Designing a minibinder for a DUF222 domain-containing protein

A binder at this site has to cover a nonpolar patch of alanine, leucine and methionine while accommodating the acidic side chains and loop backbone beside it, which are costly to bury without hydrogen-bond partners. The target is a DUF222 domain-containing protein from Actinomycetaceae, and the binder is a helical miniprotein of 63 residues. All structures and binding effects here are computed, and experiments would be needed to confirm them.

Target sequence: MTTYNQTVYNKNYTSDALAALVAKQTAYGAFLGPDAVTLIGAELMAQRINPTNTELEAASRALCSRQVDGAAPPRIPDIIRAIRAQTIQAAMRTLPPELAGLLARLPEARHEAIKREYFSTVKAGMPAGEAVDEITHNHKHELETPRYVAYQYQPQINQ

Starting binder: SETQRRLITIIRFILAQSRFSSEAELQAFRDSVLKSMKRQYGITPAEEEELRREFLEIARAKQ

Predicted complex (target, then binder):
Amino acid sequence: MTTYNQTVYNKNYTSDALAALVAKQTAYGAFLGPDAVTLIGAELMAQRINPTNTELEAASRALCSRQVDGAAPPRIPDIIRAIRAQTIQAAMRTLPPELAGLLARLPEARHEAIKREYFSTVKAGMPAGEAVDEITHNHKHELETPRYVAYQYQPQINQ
Amino acid sequence: SETQRRLITIIRFILAQSRFSSEAELQAFRDSVLKSMKRQYGITPAEEEELRREFLEIARAKQ
Repeated sequence: MTTYNQTVYNKNYTSDALAALVAKQTAYGAFLGPDAVTLIGAELMAQRINPTNTELEAASRALCSRQVDGAAPPRIPDIIRAIRAQTIQAAMRTLPPELAGLLARLPEARHEAIKREYFSTVKAGMPAGEAVDEITHNHKHELETPRYVAYQYQPQINQ
Repeated sequence: SETQRRLITIIRFILAQSRFSSEAELQAFRDSVLKSMKRQYGITPAEEEELRREFLEIARAKQ
């Protein structure tokens, strides 16, 4: 139902940050209309793209740089693509804390394979939050085998 | 089409966050959103008419 999605995909950006992006692009000549913030926000949710304010600012800079280089002012699909590119780039650079928490509860021998799975999934275009959920789902049986933890593997949290 | 399916999904998200005091308010909002979608996504007149119909259907089902 909808409760699960709301918990996993709470927005990492503020409405003011999105409005600032729209205002910046409008100042550079884009004609996005009065519903732009609403439409962009809805499409980010529909595509499960969850940028941070920093990623919105980076997308805005990239769009402005393209216009300085001669590109036409962006339409909303161009803005969505620029935001998505920033979230993918950021996800490729860092391991989300939620995934780090999952790995801490798994044997170290599993870590590299699961990291590669995550980065592969994000590189293919899945939003980072959704990729973490899918990977957690795919490996949850490894967390739910409570009989024995091998003596040489004991999860260490914050150590 | 893919574009039309995505725009219907967008309409669903917008309407989930919207409340209207009257039919006139709903229709004005619909007209504003569809005008913006036409400008931003380049939809055809046939696609626009289908989206207009779907918009009202979704809005009424929410109530």

At the start, binder helix 1 lays T9, I10, F13 and I14 along the target helix bearing T38, A42, E43, M45 and A46, while binder R6 forms a salt bridge with E43. On binder helix 2, S32 hydrogen-bonds to target D35, M37 rests on target L39, and R39, Q40 and Y41 reach the target's loops. Each candidate is made from the best design so far and compared with it. Mutations always refer to the binder.

The first candidate, I14N with R39E, is predicted to diminish binding sharply. I14 on helix 1 originally sits against target T38 and A42, and R39 on helix 2 against target F31, but the variant cannot be placed reliably. A polar amide on a nonpolar patch and an added acid near an acidic site are both plausible causes, and this pair cannot separate them.

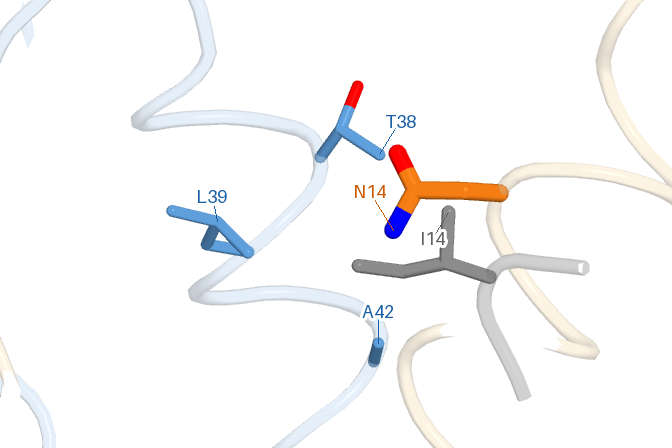
I14N beside target T38, L39 and A42, with the old side chain in gray, the new one in orange and target residues in blue. Each close-up shows one of several predicted models, with close polar atoms joined by dashes; a bond that most other predictions lack is treated as absent in the text.

With I10L and Q40M, predicted affinity is far lower. I10 normally touches target A42 and E43, while Q40 hydrogen-bonds to the backbone of target F31 and I76 and lies against L32 and I76. No dependable binding mode emerges for the variant. Methionine cannot reproduce the amide's hydrogen bonds, although leucine's different branching may also matter.

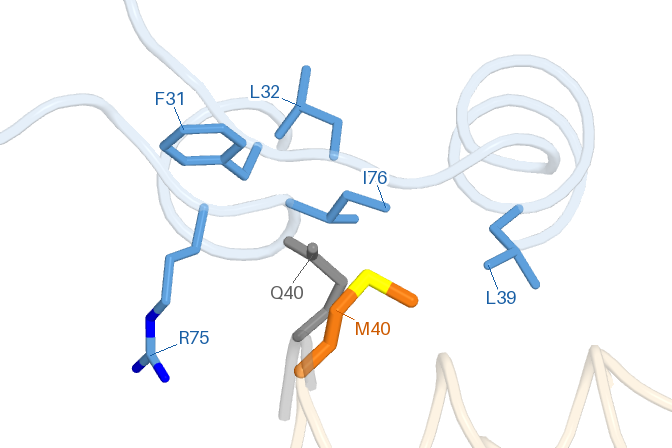
Q40M among target F31, L32, L39, R75 and I76.

V33I, on helix 2, is predicted to boost binding. Valine only grazes target D35 and L39, whereas isoleucine settles against D35. Its extra carbon probably fills a small gap while preserving the branched, nonpolar shape. The mutation is carried forward.

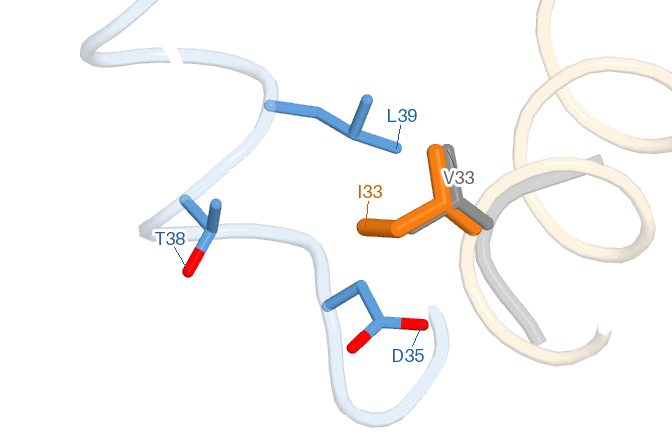
V33I next to target D35, T38 and L39.

S36Y, one turn along the same helix, is predicted to be very harmful. Serine hydrogen-bonds to target D35, and with tyrosine the binder's position becomes uncertain. Both have a hydroxyl, but tyrosine holds it at the end of a large ring that likely does not fit here.

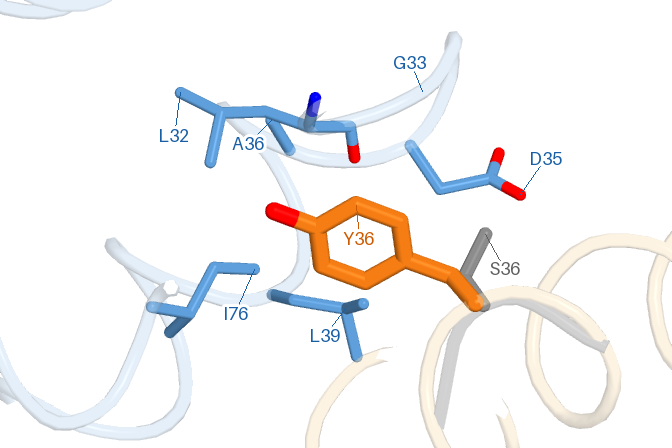
S36Y overlaid on the earlier design's pose, with target L32, G33, D35, A36, L39 and I76.

Q17N leaves predicted affinity about the same. This helix 1 glutamine just brushes target M45, and the shorter asparagine makes no lasting contact, so there seems to be little to lose. Candidates that make no difference are not kept.

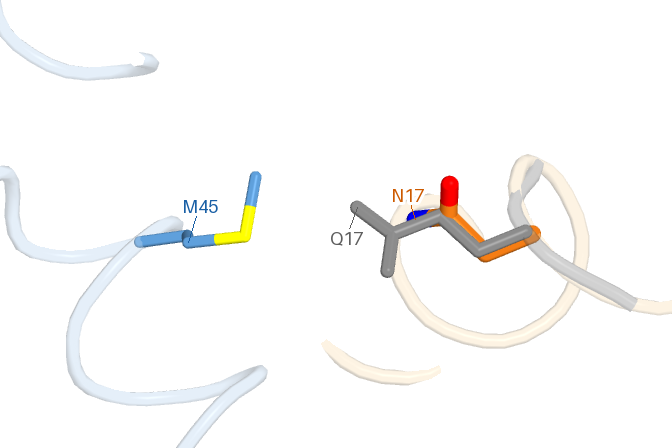
Q17N near target M45.

F13W is predicted to be harmless, with no gain. Phenylalanine on helix 1 covers target A42, M45 and A46, while tryptophan retains A42 and M45 but leaves A46. The larger ring apparently adds no useful packing.

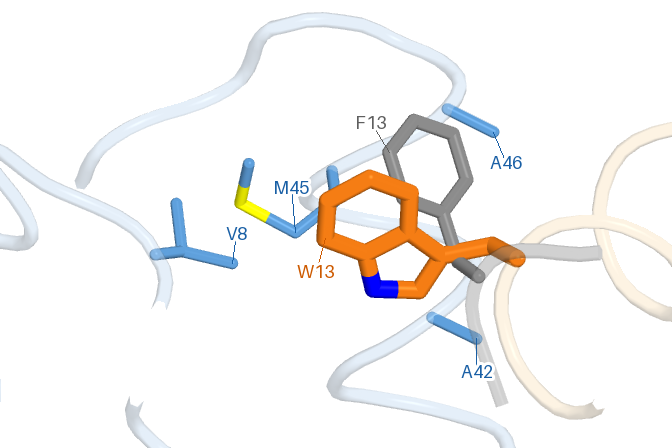
F13W with target V8, A42, M45 and A46.

Predicted affinity is higher with I10V. In the best design so far, I10 leans only on target E43, whereas valine meets both A42 and E43, and binder R6 gains a contact with target Q47. Removing one carbon may let helix 1 seat more comfortably. I10V is kept alongside V33I.

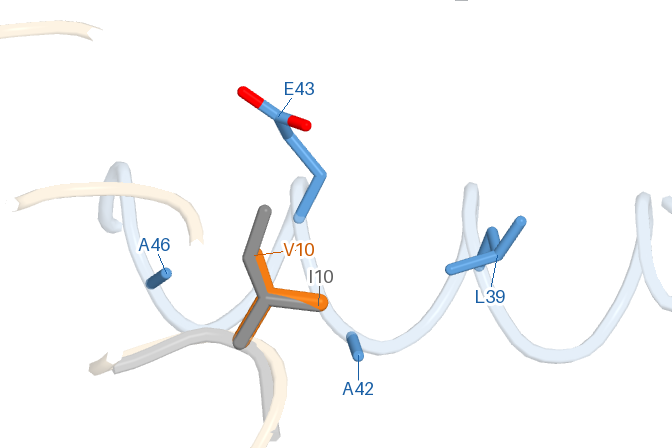
I10V facing target L39, A42, E43 and A46.

Combining R6S with S32N is predicted to diminish binding greatly. R6 has a salt bridge to target E43 and touches Q47, but serine hardly reaches E43. On helix 2, the hydrogen bond from S32 to target D35 gives way to a glancing contact, and binder V10 also loses target A42. Both acids lose a partner at once, so the cost cannot be assigned to either mutation.

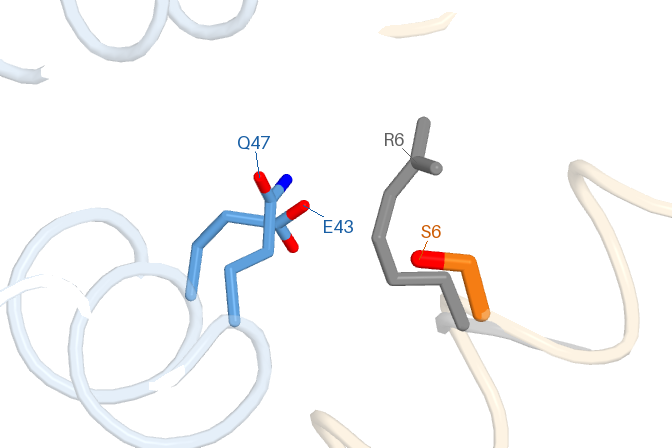
R6S with target E43 and Q47.

Together, T9E and F13V are predicted to be helpful. On helix 1, E9 rests on target A46 as threonine did, and V13 keeps phenylalanine's contacts with target A42, M45 and A46. Meanwhile, binder R6 loses its salt bridge to target E43 and binder V10 loses target A42, so the contacts do not explain the gain. A compact valine may suit this alanine-rich surface, but neither mutation is tested alone. Both are carried forward.

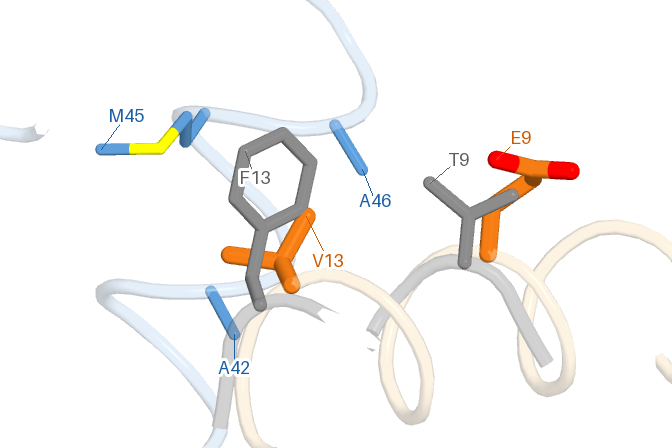
F13V and T9E against target A42, M45 and A46.

Q40Y gives much lower predicted affinity. Glutamine bridges two target loops through the backbone of F31 and I76, and the tyrosine variant yields no trustworthy complex. As with the earlier methionine, the amide is gone, which suggests that nonpolar bulk cannot replace its hydrogen bonds.

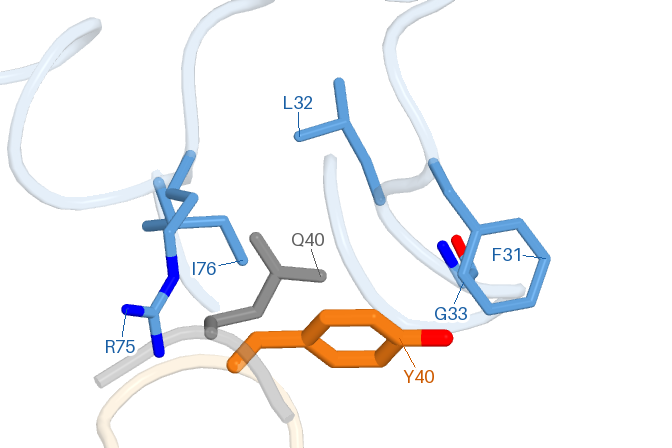
Q40Y among target F31, L32, G33, R75 and I76.

Q17R has little effect on predicted binding. Arginine lies against target M45, which glutamine only skims, but this closer contact at the rim appears to be worth little.

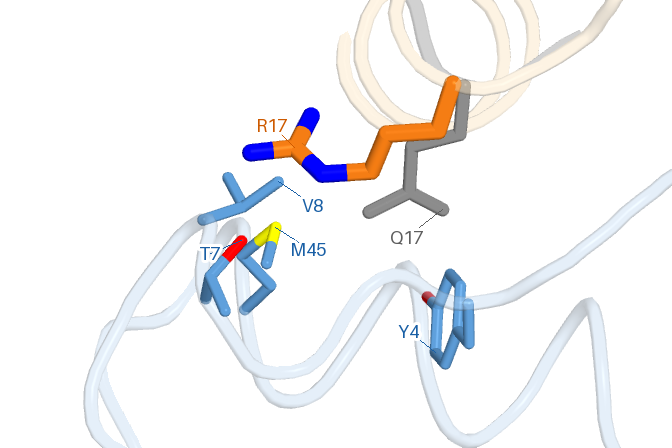
Q17R near target Y4, T7, V8 and M45.

S21A is predicted to be neutral. The residue sits in a binder loop, where neither serine nor alanine stays in contact with the target, so the hydroxyl seems dispensable.

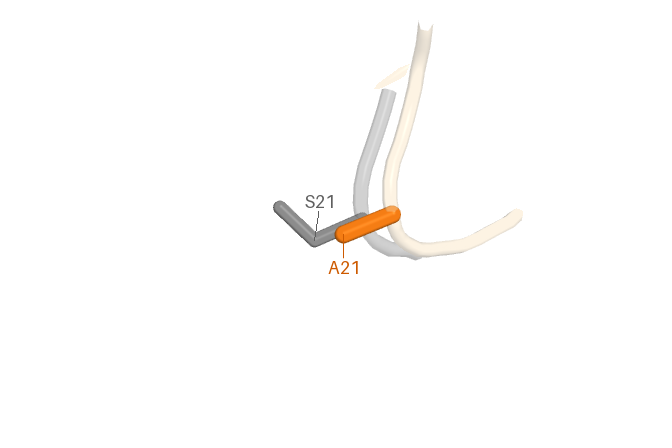
S21A, with no target residue close enough to show.

With E9L, predicted affinity is essentially unchanged. Glutamate sits against target A46, and leucine makes only slight contact with it. A more hydrophobic side chain evidently finds little to bury here, and E9 stays.

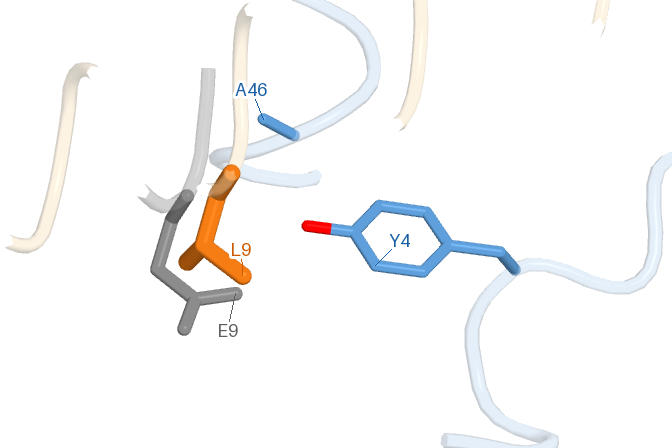
E9L beside target Y4 and A46.

Pairing Q17R with E57R is predicted to neither help nor harm. R17 again meets target M45, while position 57 on helix 3 has no steady contact with either side chain. Adding positive charge at these positions seems to do little, despite the acids in the target site.

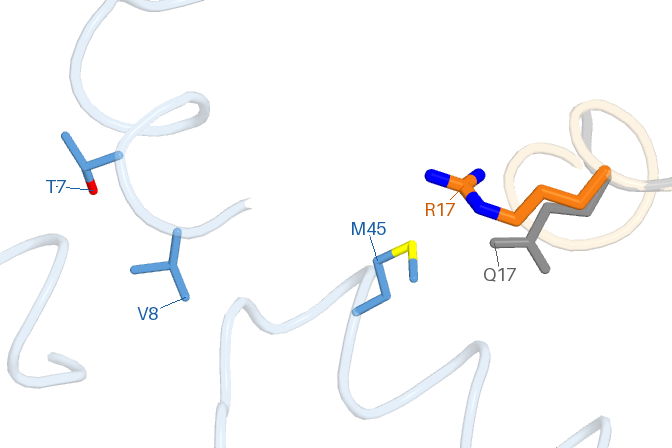
Q17R with target T7, V8 and M45.

Q17E makes no appreciable difference to predicted binding. Like glutamine, glutamate scarcely reaches target M45. Amide, basic and acidic side chains all fare alike here, as expected of a position that is probably mostly exposed to solvent.

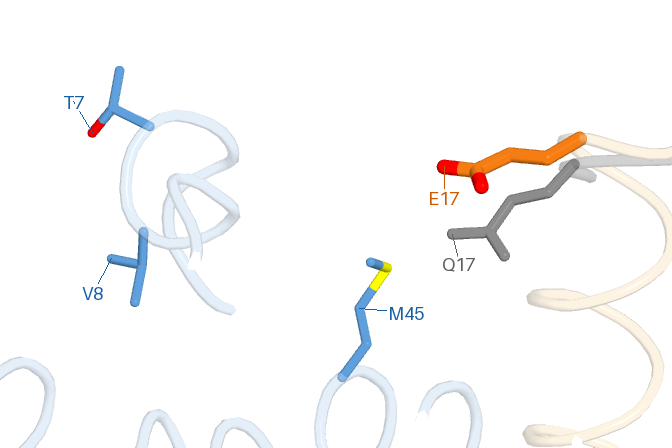
Q17E near target T7, V8 and M45.

Y41L, on helix 2, is predicted to diminish binding severely. Tyrosine hydrogen-bonds to target E43 and fits against E43, I76 and P77, whereas the leucine variant has no well-defined placement. Leucine lacks both the hydroxyl and the flat ring, and either loss could be responsible.

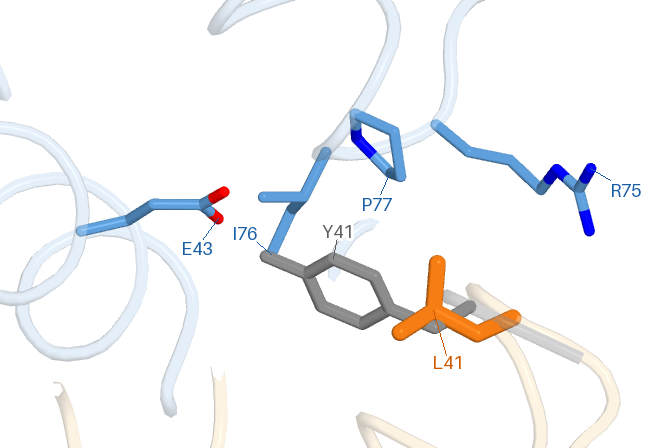
Y41L overlaid on the earlier design's pose, with target E43, R75, I76 and P77.

R39F holds predicted affinity at about the same level. Phenylalanine lies against target F31 as arginine does, and a backbone hydrogen bond to target R75 appears without evident benefit. F31 seems to accept either a ring or arginine's long side chain, and R39 is retained.

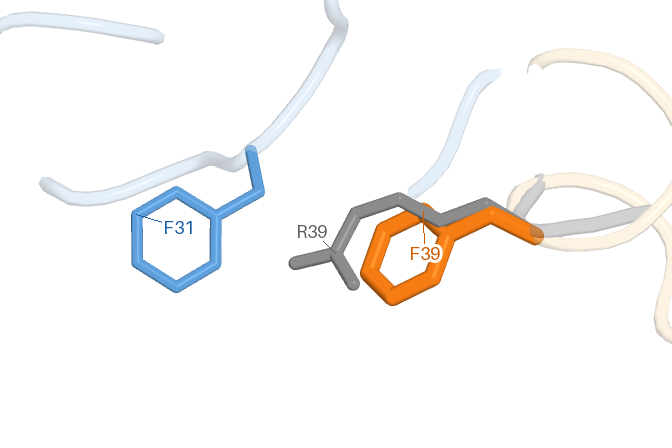
R39F beside target F31.

The best design overall carries T9E, I10V, F13V and V33I. Its predicted binding is far better than that of the starting binder, and its interface is modelled with confidence.

Final binder: SETQRRLIEVIRVILAQSRFSSEAELQAFRDSILKSMKRQYGITPAEEEELRREFLEIARAKQ

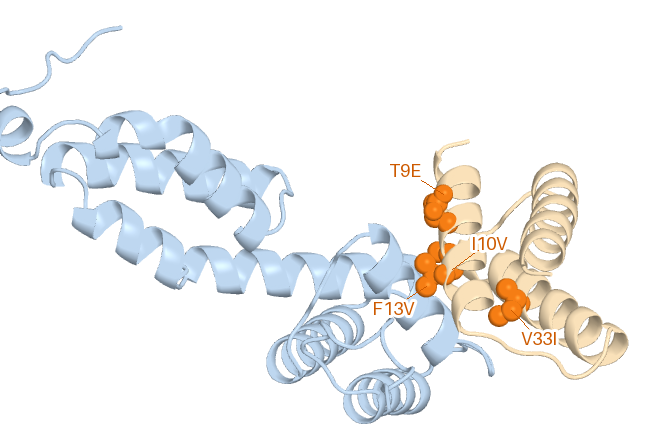
The final complex, with the target in pale blue, the binder in pale orange and the side chains that differ from the start as orange spheres.

Against this target, the predictions favor precisely placed polar groups on binder helix 2. The clearest are a glutamine at 40 for the backbone of target F31 and I76, a tyrosine at 41 for target E43, I76 and P77, and a small serine at 36 for target D35. Binder S32 also bonds to D35, though its contribution is never isolated. Between these, isoleucine is favored over valine at 33, where it joins the untested M37 over target L39.

On binder helix 1, the predictions favor compact nonpolar side chains, with V10, V13 and I14 covering the target helix from T38 to A46, although the support for V13 and I14 comes from paired mutations. The salt bridge from binder R6 is absent in the best design, and binder positions 9, 17, 21 and 57 tolerate the changes tried, as position 39 does phenylalanine. The changes to avoid are a bulky ring at 36, loss of the amide at 40 and replacement of the tyrosine at 41 with leucine. With less certainty about which mutation is at fault, the predictions also disfavor I14N with R39E, and R6S with S32N.